Student: The target is an NADPH-dependent FMN reductase-like domain-containing protein from Sphingomonadales, possibly just one domain of it.

Target sequence: MTVIALSARRRSLASFENAYAVAIQLRENTGVDQFVVRTDNPIQPFRVSRCRPHHPESLLALVA

The starting antibody Fv: VH: DVQLKQSGSSLVQPSQSLSVTCTVSGFSSTIYGDHWVRQSPGKGLEWLGVIWDDGKTNYNAAFISRLSITKDNSKSQVFFKMNSLQARDTAIYYCARQVFRAYGIGTIEYWGQGTSVTVSS VL: DIQVTQTPSSLSASLGGKVTITCKTSQDIYIFLAWYQHKPGKGPRLLIHYSSRLQPGIPSRFSGSGSGRDYSFSISNLEPEDIATYYCLQRYKGSTFGGGTKLEIK

Predicted complex (target, then binder):
């Protein structure tokens, strides 16, 4: 078992949870709603944005 | 509290169109999605599509050629139209609202009472 | 498109017992799975979202777990009101219901 294989799976789950945590922090720091977005990019499957996503991306969570 | 009220049951001839209206009340958030789902004896629950608060839509690929979801924000109404119905389209059709609770993941939480649609042979 | 396979298609169990229903997906859905209860004459009722988060007002005898492609839903201390059809729903990419599990109680 390699660190890379375990890290890739854990980064995907942690990437959403990390993105959600970042969204919470940004919401608290800025006072602006944050969107947690599913991308179609396997290298960066989740991102945080203050703008609504558009197709093909989709909204997974909102921190308001 | 959120309520979704659907237009009543209908009997539809083969190849005709189905129209269902969903009226939403008691909701104050600006971010939401209004989904359409049907329940048929052969397939259980089946997701058909969504219209978002900003008017953008996403449809199940199997239905995209005959499905149209639109809305009138001034009346808090969502309109579902499906063309070219056949016997296999006999089902109960539901509208449902996806909400995003504060600190929360979007969930399809509020459901209409259902509209029973029978396609006669 | 994400395929969802729900098993079993039907269940029969005794009052006070426990049942478990599973959903398997064709790809990782990152825990974006919900469980619904559906009774005739009513709209579906959301029980659990994000694999394991119980909705407000849902009794704790309902539970969910799983990650990746494998998800489970259990009802303990079965009551007569639990007679229903249960569905999972993946919501990571698009939306796909499982085929459903019809629960009967003897």
């Amino acid at each position: 078992m390699t660190v890379i294989a375990l890290s890739a799976r854990r980064r995907s789950l942690a990437s959403f949870e990390n993105a959600y945590a970042v969204a919470i922090q940004l919401r608290e720091n800025t006072g602006v709603d944050q969107f947690v977005v599913r991308t179609d990019n396997p290298i960066q499957p989740f991102r945080v944005s203050r703008c609504r996503p558009h197709h093909p991306e989709s909204l997974l969570a909102l921190v308001a | 509290d959120v309520q979704l009220k659907q237009s009543g049951s209908s009997l539809v001839q083969p190849s005709q169109s189905l129209s269902v209206t969903c009226t939403v009340s008691g909701f104050s958030s600006t971010i939401y999605g209004d989904h359409w789902v049907r329940q048929s004896p052969g397939k259980g629950l089946e997701w058909l599509g969504v219209i978002w608060d900003d008017g953008k839509t996403n449809y199940n690929a199997a239905f995209i050629s005959r499905l149209s979801i639109t809305k009138d924000n001034s009346k808090s109404q969502v309109f579902f139209k499906m063309n070219s119905l056949q016997a296999r389209d006999t089902a109960i059709y539901y509208c449902a609202r996806q909400v995003f609770r504060a600190y929360g993941i979007g969930t399809i939480e509020y459901w209409g009472q259902g509209t029973s649609v029978t396609v006669s042979s | 498109d994400i395929q969802v396979t729900q098993t079993p298609s039907s269940l029969s169990a005794s009052l006070g017992g426990k049942v478990t229903i599973t959903c398997k997906t064709s790809q990782d859905i990152y825990i974006f799975l919900a469980w619904y209860q559906h009774k005739p004459g009513k709209g579906p009722r959301l029980l659990i979202h994000y694999s394991s988060r119980l909705q407000p007002g849902i009794p704790s005898r309902f539970s969910g777990s799983g990650s990746g492609r494998d998800y489970s839903f259990s009802i303990s201390n079965l009551e007569p009101e639990d007679i229903a059809t249960y569905y999972c729903l993946q919501r990571y990419k698009g939306s796909t219901f499982g085929g459903g599990t019809k629960l009967e109680i003897k």

What is the site like?

Tutor: It combines a hydrophobic strand, from Leu59 to Val63, with aromatic residues such as Phe16, Tyr20 and Phe46 and charged ones such as Arg38 and Arg52. The binder's heavy chain (HC) and light chain (LC) are each numbered sequentially; residues without those labels are the target's. All structures and binding effects here come from computation rather than experiment.

Student: What does HC Y103L do?

Tutor: It ranks about level with the start, which remains the current lead. This CDR-H3 position keeps its backbone hydrogen bond to Tyr20 but loses contact with Val63, apparently at little cost.

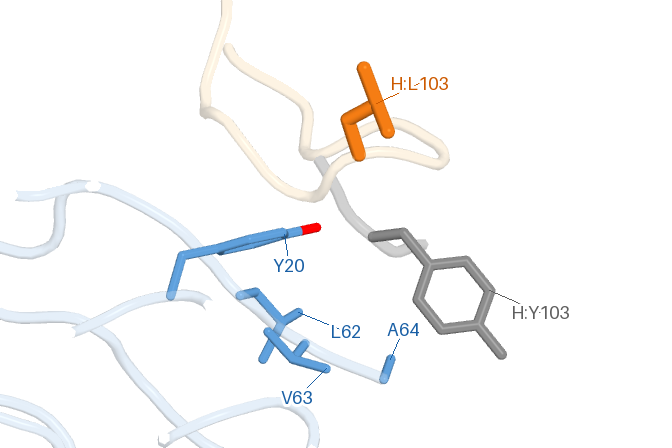
HC Y103L near Tyr20 and Val63, with the old side chain gray, the new one orange and target residues blue. In every panel, a dashed line is a polar contact in that particular model; some don't hold up in repeat predictions, and the text doesn't count them.

Student: And LC R91N, in CDR-L3?

Tutor: That ranks better and becomes the current lead. The arginine only grazes Leu60, and the asparagine makes no lasting contact. However, HC Phe100 now reaches Leu60 and LC Tyr50 reaches Glu17, so the benefit may be indirect.

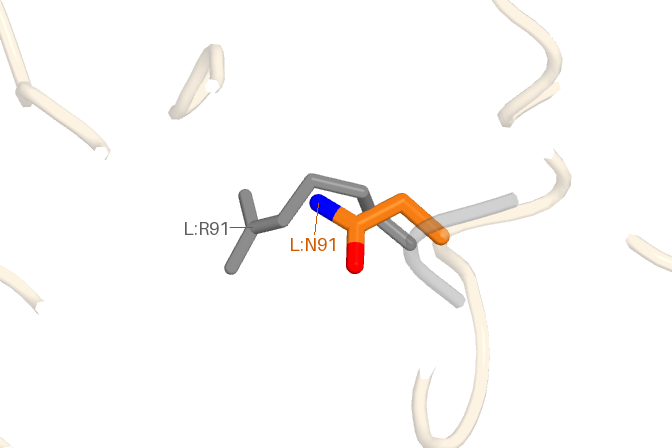
The LC R91N mutation, with no target residue close enough to draw.

Student: How about LC R53I?

Tutor: The predicted effect is neutral, so the lead stands. Neither side chain at this CDR-L2 position engages the target consistently in this design.

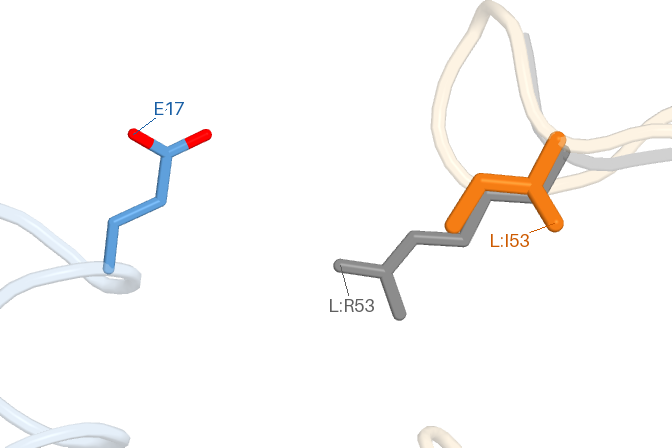
LC R53I beside Glu17.

Student: What happens with HC F100L?

Tutor: It comes out far behind in the prediction. The CDR-H3 phenylalanine lies against Leu59, Leu60, Ala61 and Leu62, whereas the leucine design cannot be placed reliably. A broad ring probably covers this strand better.

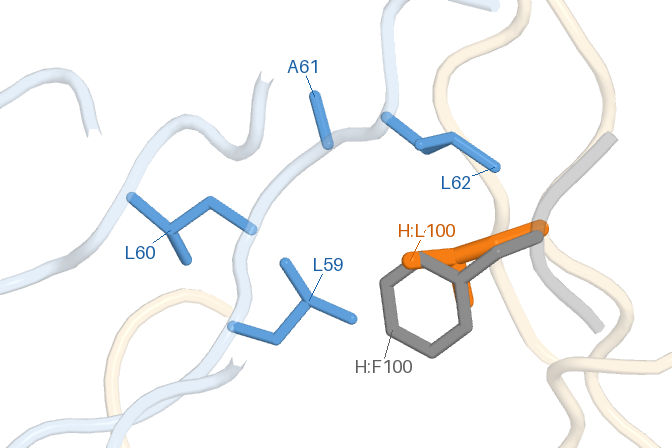
HC F100L with Leu59, Leu60, Ala61 and Leu62.

Student: And HC F100I?

Tutor: It also ranks far worse, again with an uncertain binding arrangement. Isoleucine is hydrophobic too, so size and flatness seem to matter here.

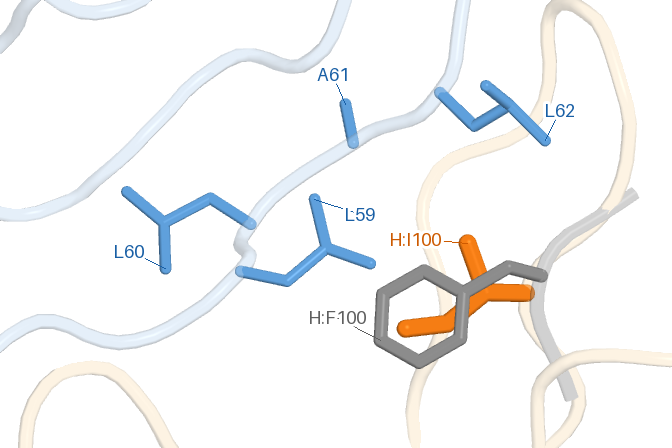
HC F100I beside the stretch from Leu59 to Leu62.

Student: What about HC Y103R?

Tutor: The modelled interaction gets stronger, and this becomes the current lead. In the previous lead, the tyrosine touches Ile24, Val63 and Ala64 and bonds to Tyr20 through its backbone. Arginine keeps only the Val63 packing but donates a hydrogen bond to the Ala64 backbone, which may outweigh sitting near positively charged Arg27.

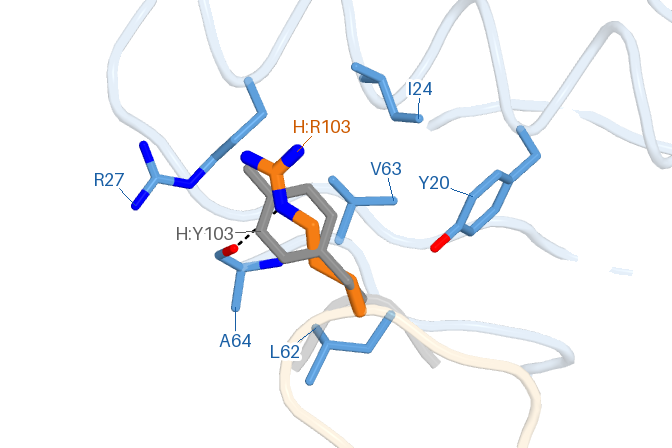
HC Y103R among Tyr20, Ile24, Arg27, Val63 and Ala64.

Student: How does LC Y92R fare?

Tutor: The predicted effect is strongly negative. The CDR-L3 tyrosine rests against Arg38 and Phe46. Arginine keeps the Arg38 contacts, including a backbone hydrogen bond, and adds a bond to the Thr39 backbone. But it leaves Phe46 to LC Phe32 and puts positive charge beside Arg38, probably a poor exchange.

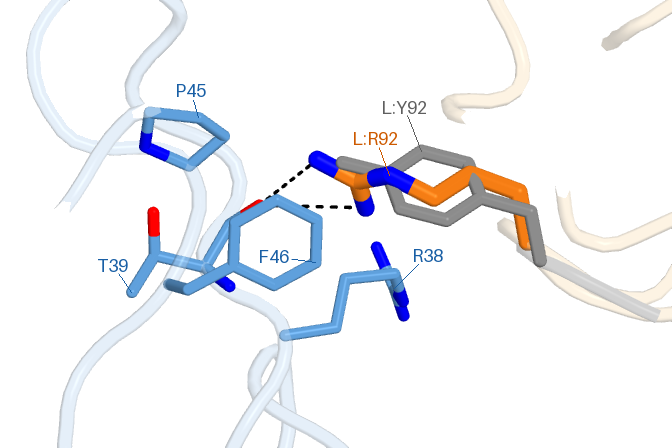
LC Y92R with Arg38, Thr39 and Phe46.

Student: And LC F32W, in CDR-L1?

Tutor: It ranks much worse. Both rings contact Phe16 and Leu60, so the contacts don't explain the drop, though the larger ring may fit awkwardly.

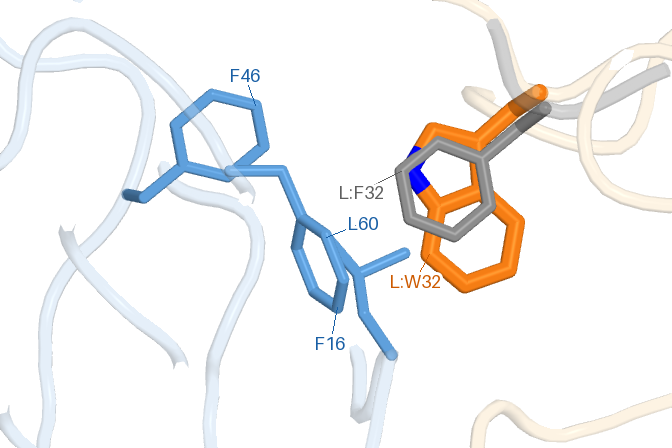
LC F32W near Phe16, Phe46 and Leu60.

Student: What does HC I31V change?

Tutor: The ranking hardly moves, and the lead stays. The CDR-H1 isoleucine nestles against Phe35 and Leu62, while the shorter valine only brushes Phe35, Arg52 and Leu59. HC Arg103 also loses its proximity to Arg27, which might offset the looser packing.

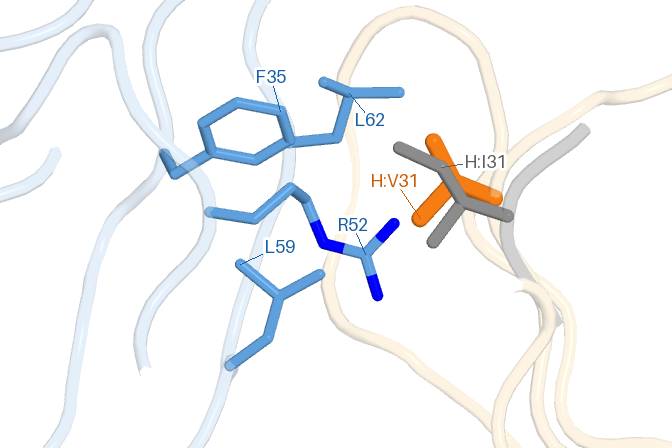
HC I31V with Phe35, Arg52, Leu59 and Leu62.

Student: How about LC Y30L?

Tutor: The modelled interaction gets much weaker. This CDR-L1 tyrosine spans Pro45 and Phe46, but leucine reaches only Phe46. Aromatic rings often stack well against proline and phenylalanine, which may be what is lost.

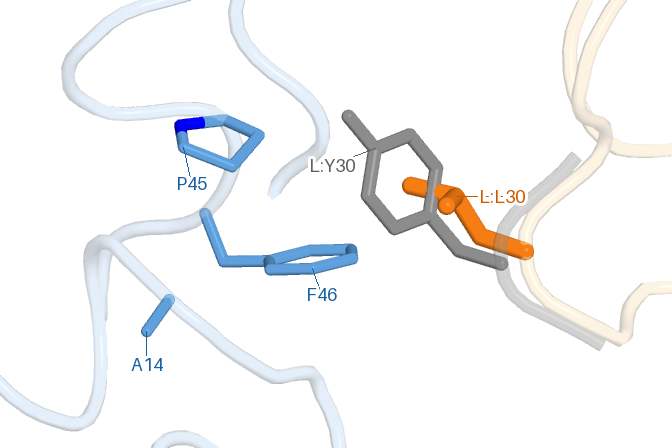
LC Y30L beside Pro45 and Phe46.

Student: And HC D53V, in CDR-H2?

Tutor: It falls far behind in the prediction. The aspartate forms a salt bridge with Arg52, which valine cannot do, and the variant has no dependable placement on the target.

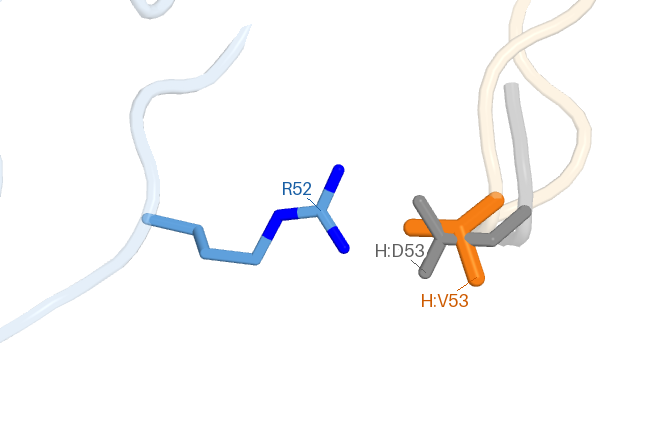
HC D53V near Arg52, with the variant laid onto the earlier design's pose.

Student: What happens with LC F32P?

Tutor: That ranks worse. Proline loses the contacts with Phe16 and Leu60, although LC Ile31 takes them up, perhaps softening the loss. HC Arg103 gains a backbone bond to Tyr20 and moves clear of Arg27, but the salt bridge from LC Lys93 to Asp40 disappears.

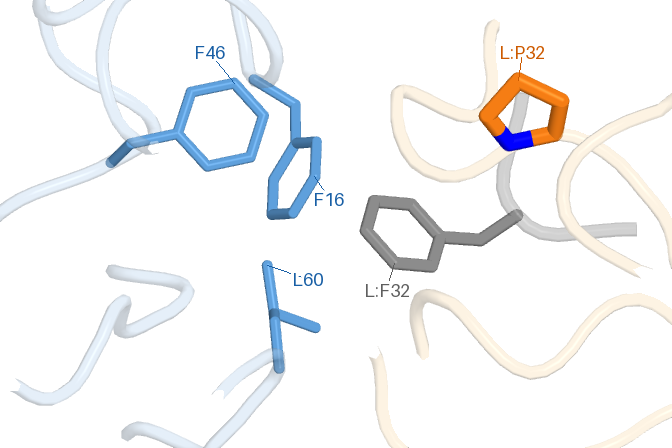
LC F32P with Phe16, Phe46 and Leu60.

Student: And HC D53R?

Tutor: The predicted effect is heavily negative, with no trustworthy pose. Arginine would face Arg52 with a like charge. Since neutral valine also ranks far worse, losing the salt bridge may be reason enough.

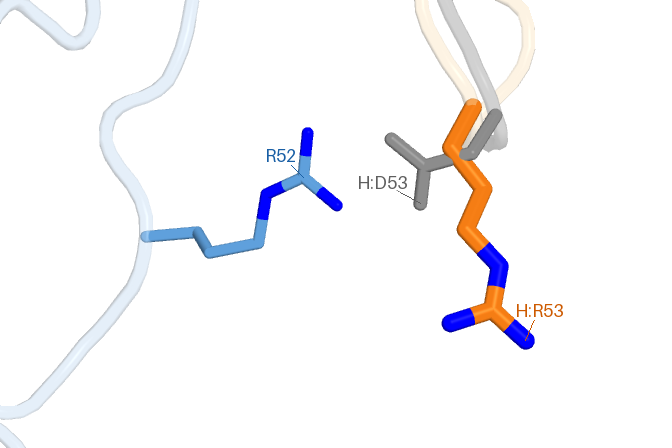
HC D53R near Arg52, with the variant overlaid on the earlier design's pose.

Student: What about HC R103F?

Tutor: It comes out behind in the prediction. Phenylalanine keeps Val63 and escapes the charge of Arg27, while backbone bonds to Tyr20 return and LC Tyr92 reaches Leu60. Yet both this residue and HC Ala102 lose their hydrogen bonds to Ala64, and LC Tyr30 slips off Pro45. Holding Ala64 seems to be arginine's advantage.

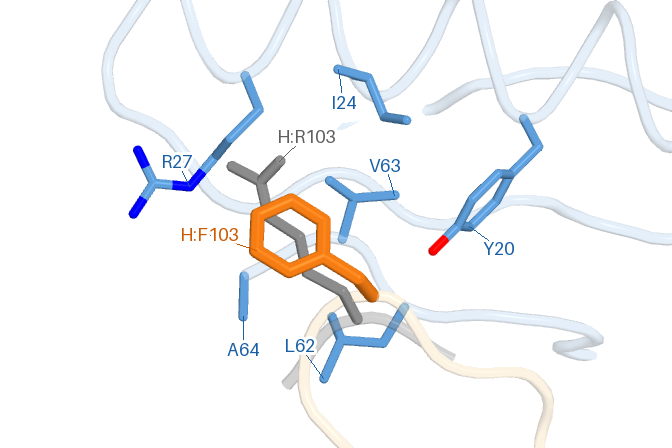
HC R103F among Tyr20, Arg27, Val63 and Ala64.

Student: How does HC F100W do?

Tutor: It ranks about even, so the lead is unchanged. Tryptophan still covers Leu59, Ala61 and Leu62, and swaps packing against Leu60 for a hydrogen bond to its backbone, while LC Tyr30 loses Pro45. This supports the idea that the strand wants an aromatic ring.

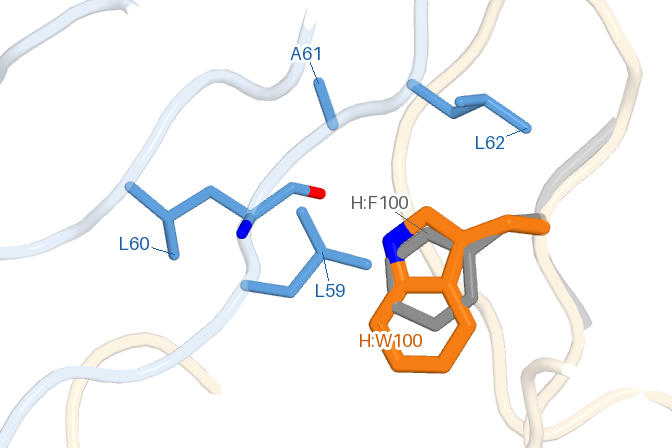
HC F100W along Leu59, Leu60, Ala61 and Leu62.

Student: And LC I31S, in CDR-L1?

Tutor: It comes out ahead in the prediction and becomes the current lead. Isoleucine merely skims Glu17, and serine has no persistent contact. Elsewhere, LC Tyr92 gains Leu60 and HC Arg103 no longer sits close to Arg27. A small polar residue may let the loops settle more favorably.

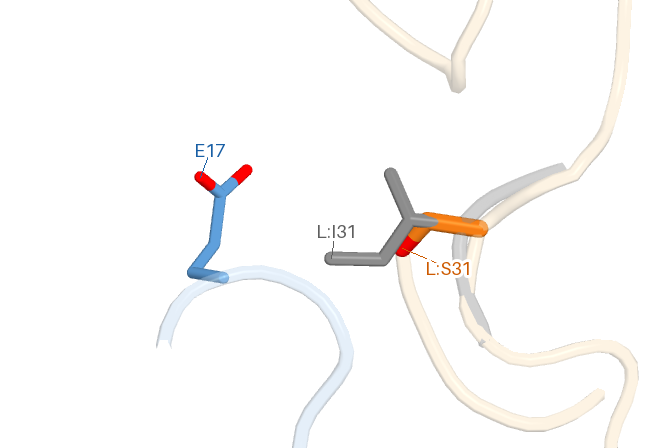
LC I31S beside Glu17.

Student: What does HC Q98M do?

Tutor: The modelled interaction is essentially unchanged, and the lead stands. Neither residue at this CDR-H3 position makes regular contact with the target.

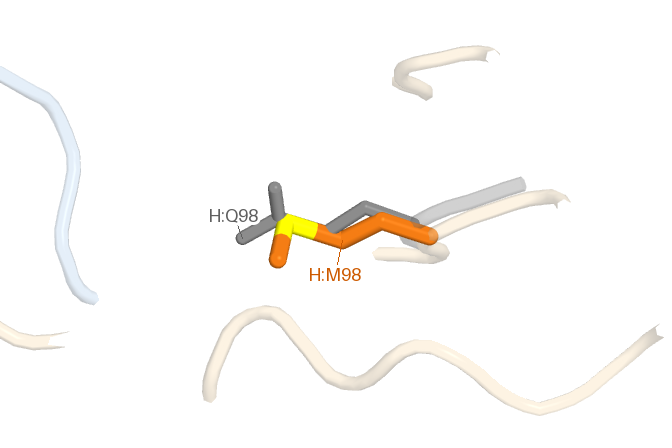
The HC Q98M mutation, with no target residue near enough to show.

Student: Which design is best overall?

Tutor: The one carrying LC R91N, HC Y103R and LC I31S. It ranks far better than the start, with a confidently predicted interface.

Its sequence: VH: DVQLKQSGSSLVQPSQSLSVTCTVSGFSSTIYGDHWVRQSPGKGLEWLGVIWDDGKTNYNAAFISRLSITKDNSKSQVFFKMNSLQARDTAIYYCARQVFRARGIGTIEYWGQGTSVTVSS VL: DIQVTQTPSSLSASLGGKVTITCKTSQDIYSFLAWYQHKPGKGPRLLIHYSSRLQPGIPSRFSGSGSGRDYSFSISNLEPEDIATYYCLQNYKGSTFGGGTKLEIK

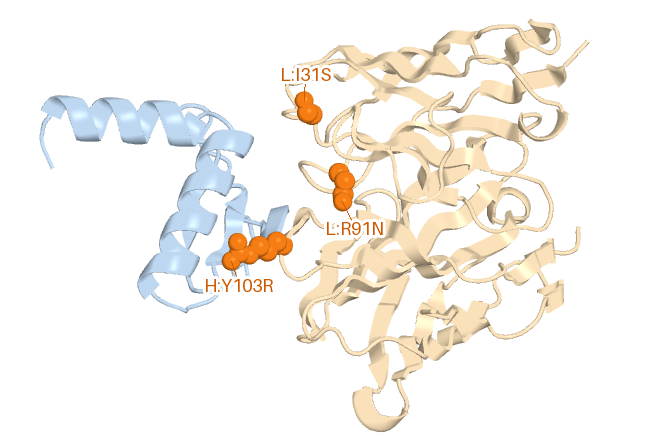
The whole final complex, with the target pale blue, the binder pale orange and side chains that differ from the start as orange spheres.

Student: So what does this target want from a binder?

Tutor: The predictions favor a CDR-H3 that follows the exposed strand, with backbone hydrogen bonds from HC Gly106 to Leu60, HC Gly104 to Leu62 and HC Ala102 to Ala64. They favor phenylalanine or tryptophan at HC 100, arginine at HC 103 to hold Ala64, and aspartate at HC 53 opposite Arg52.

On the light chain, they favor tyrosine at LC 30 over Pro45 and Phe46, phenylalanine at LC 32 against Phe16 and Leu60, and tyrosine at LC 92 beside Arg38. Smaller polar residues suit LC 31 and LC 91, apparently indirectly. HC 31 and HC 98 tolerate the mutations tried, as does LC 53, though only before its arginine pairs with Glu17 in the final design.

The changes to avoid are aliphatic replacements at HC 100 or LC 30, tryptophan or proline at LC 32, arginine at LC 92, and loss of the acid at HC 53.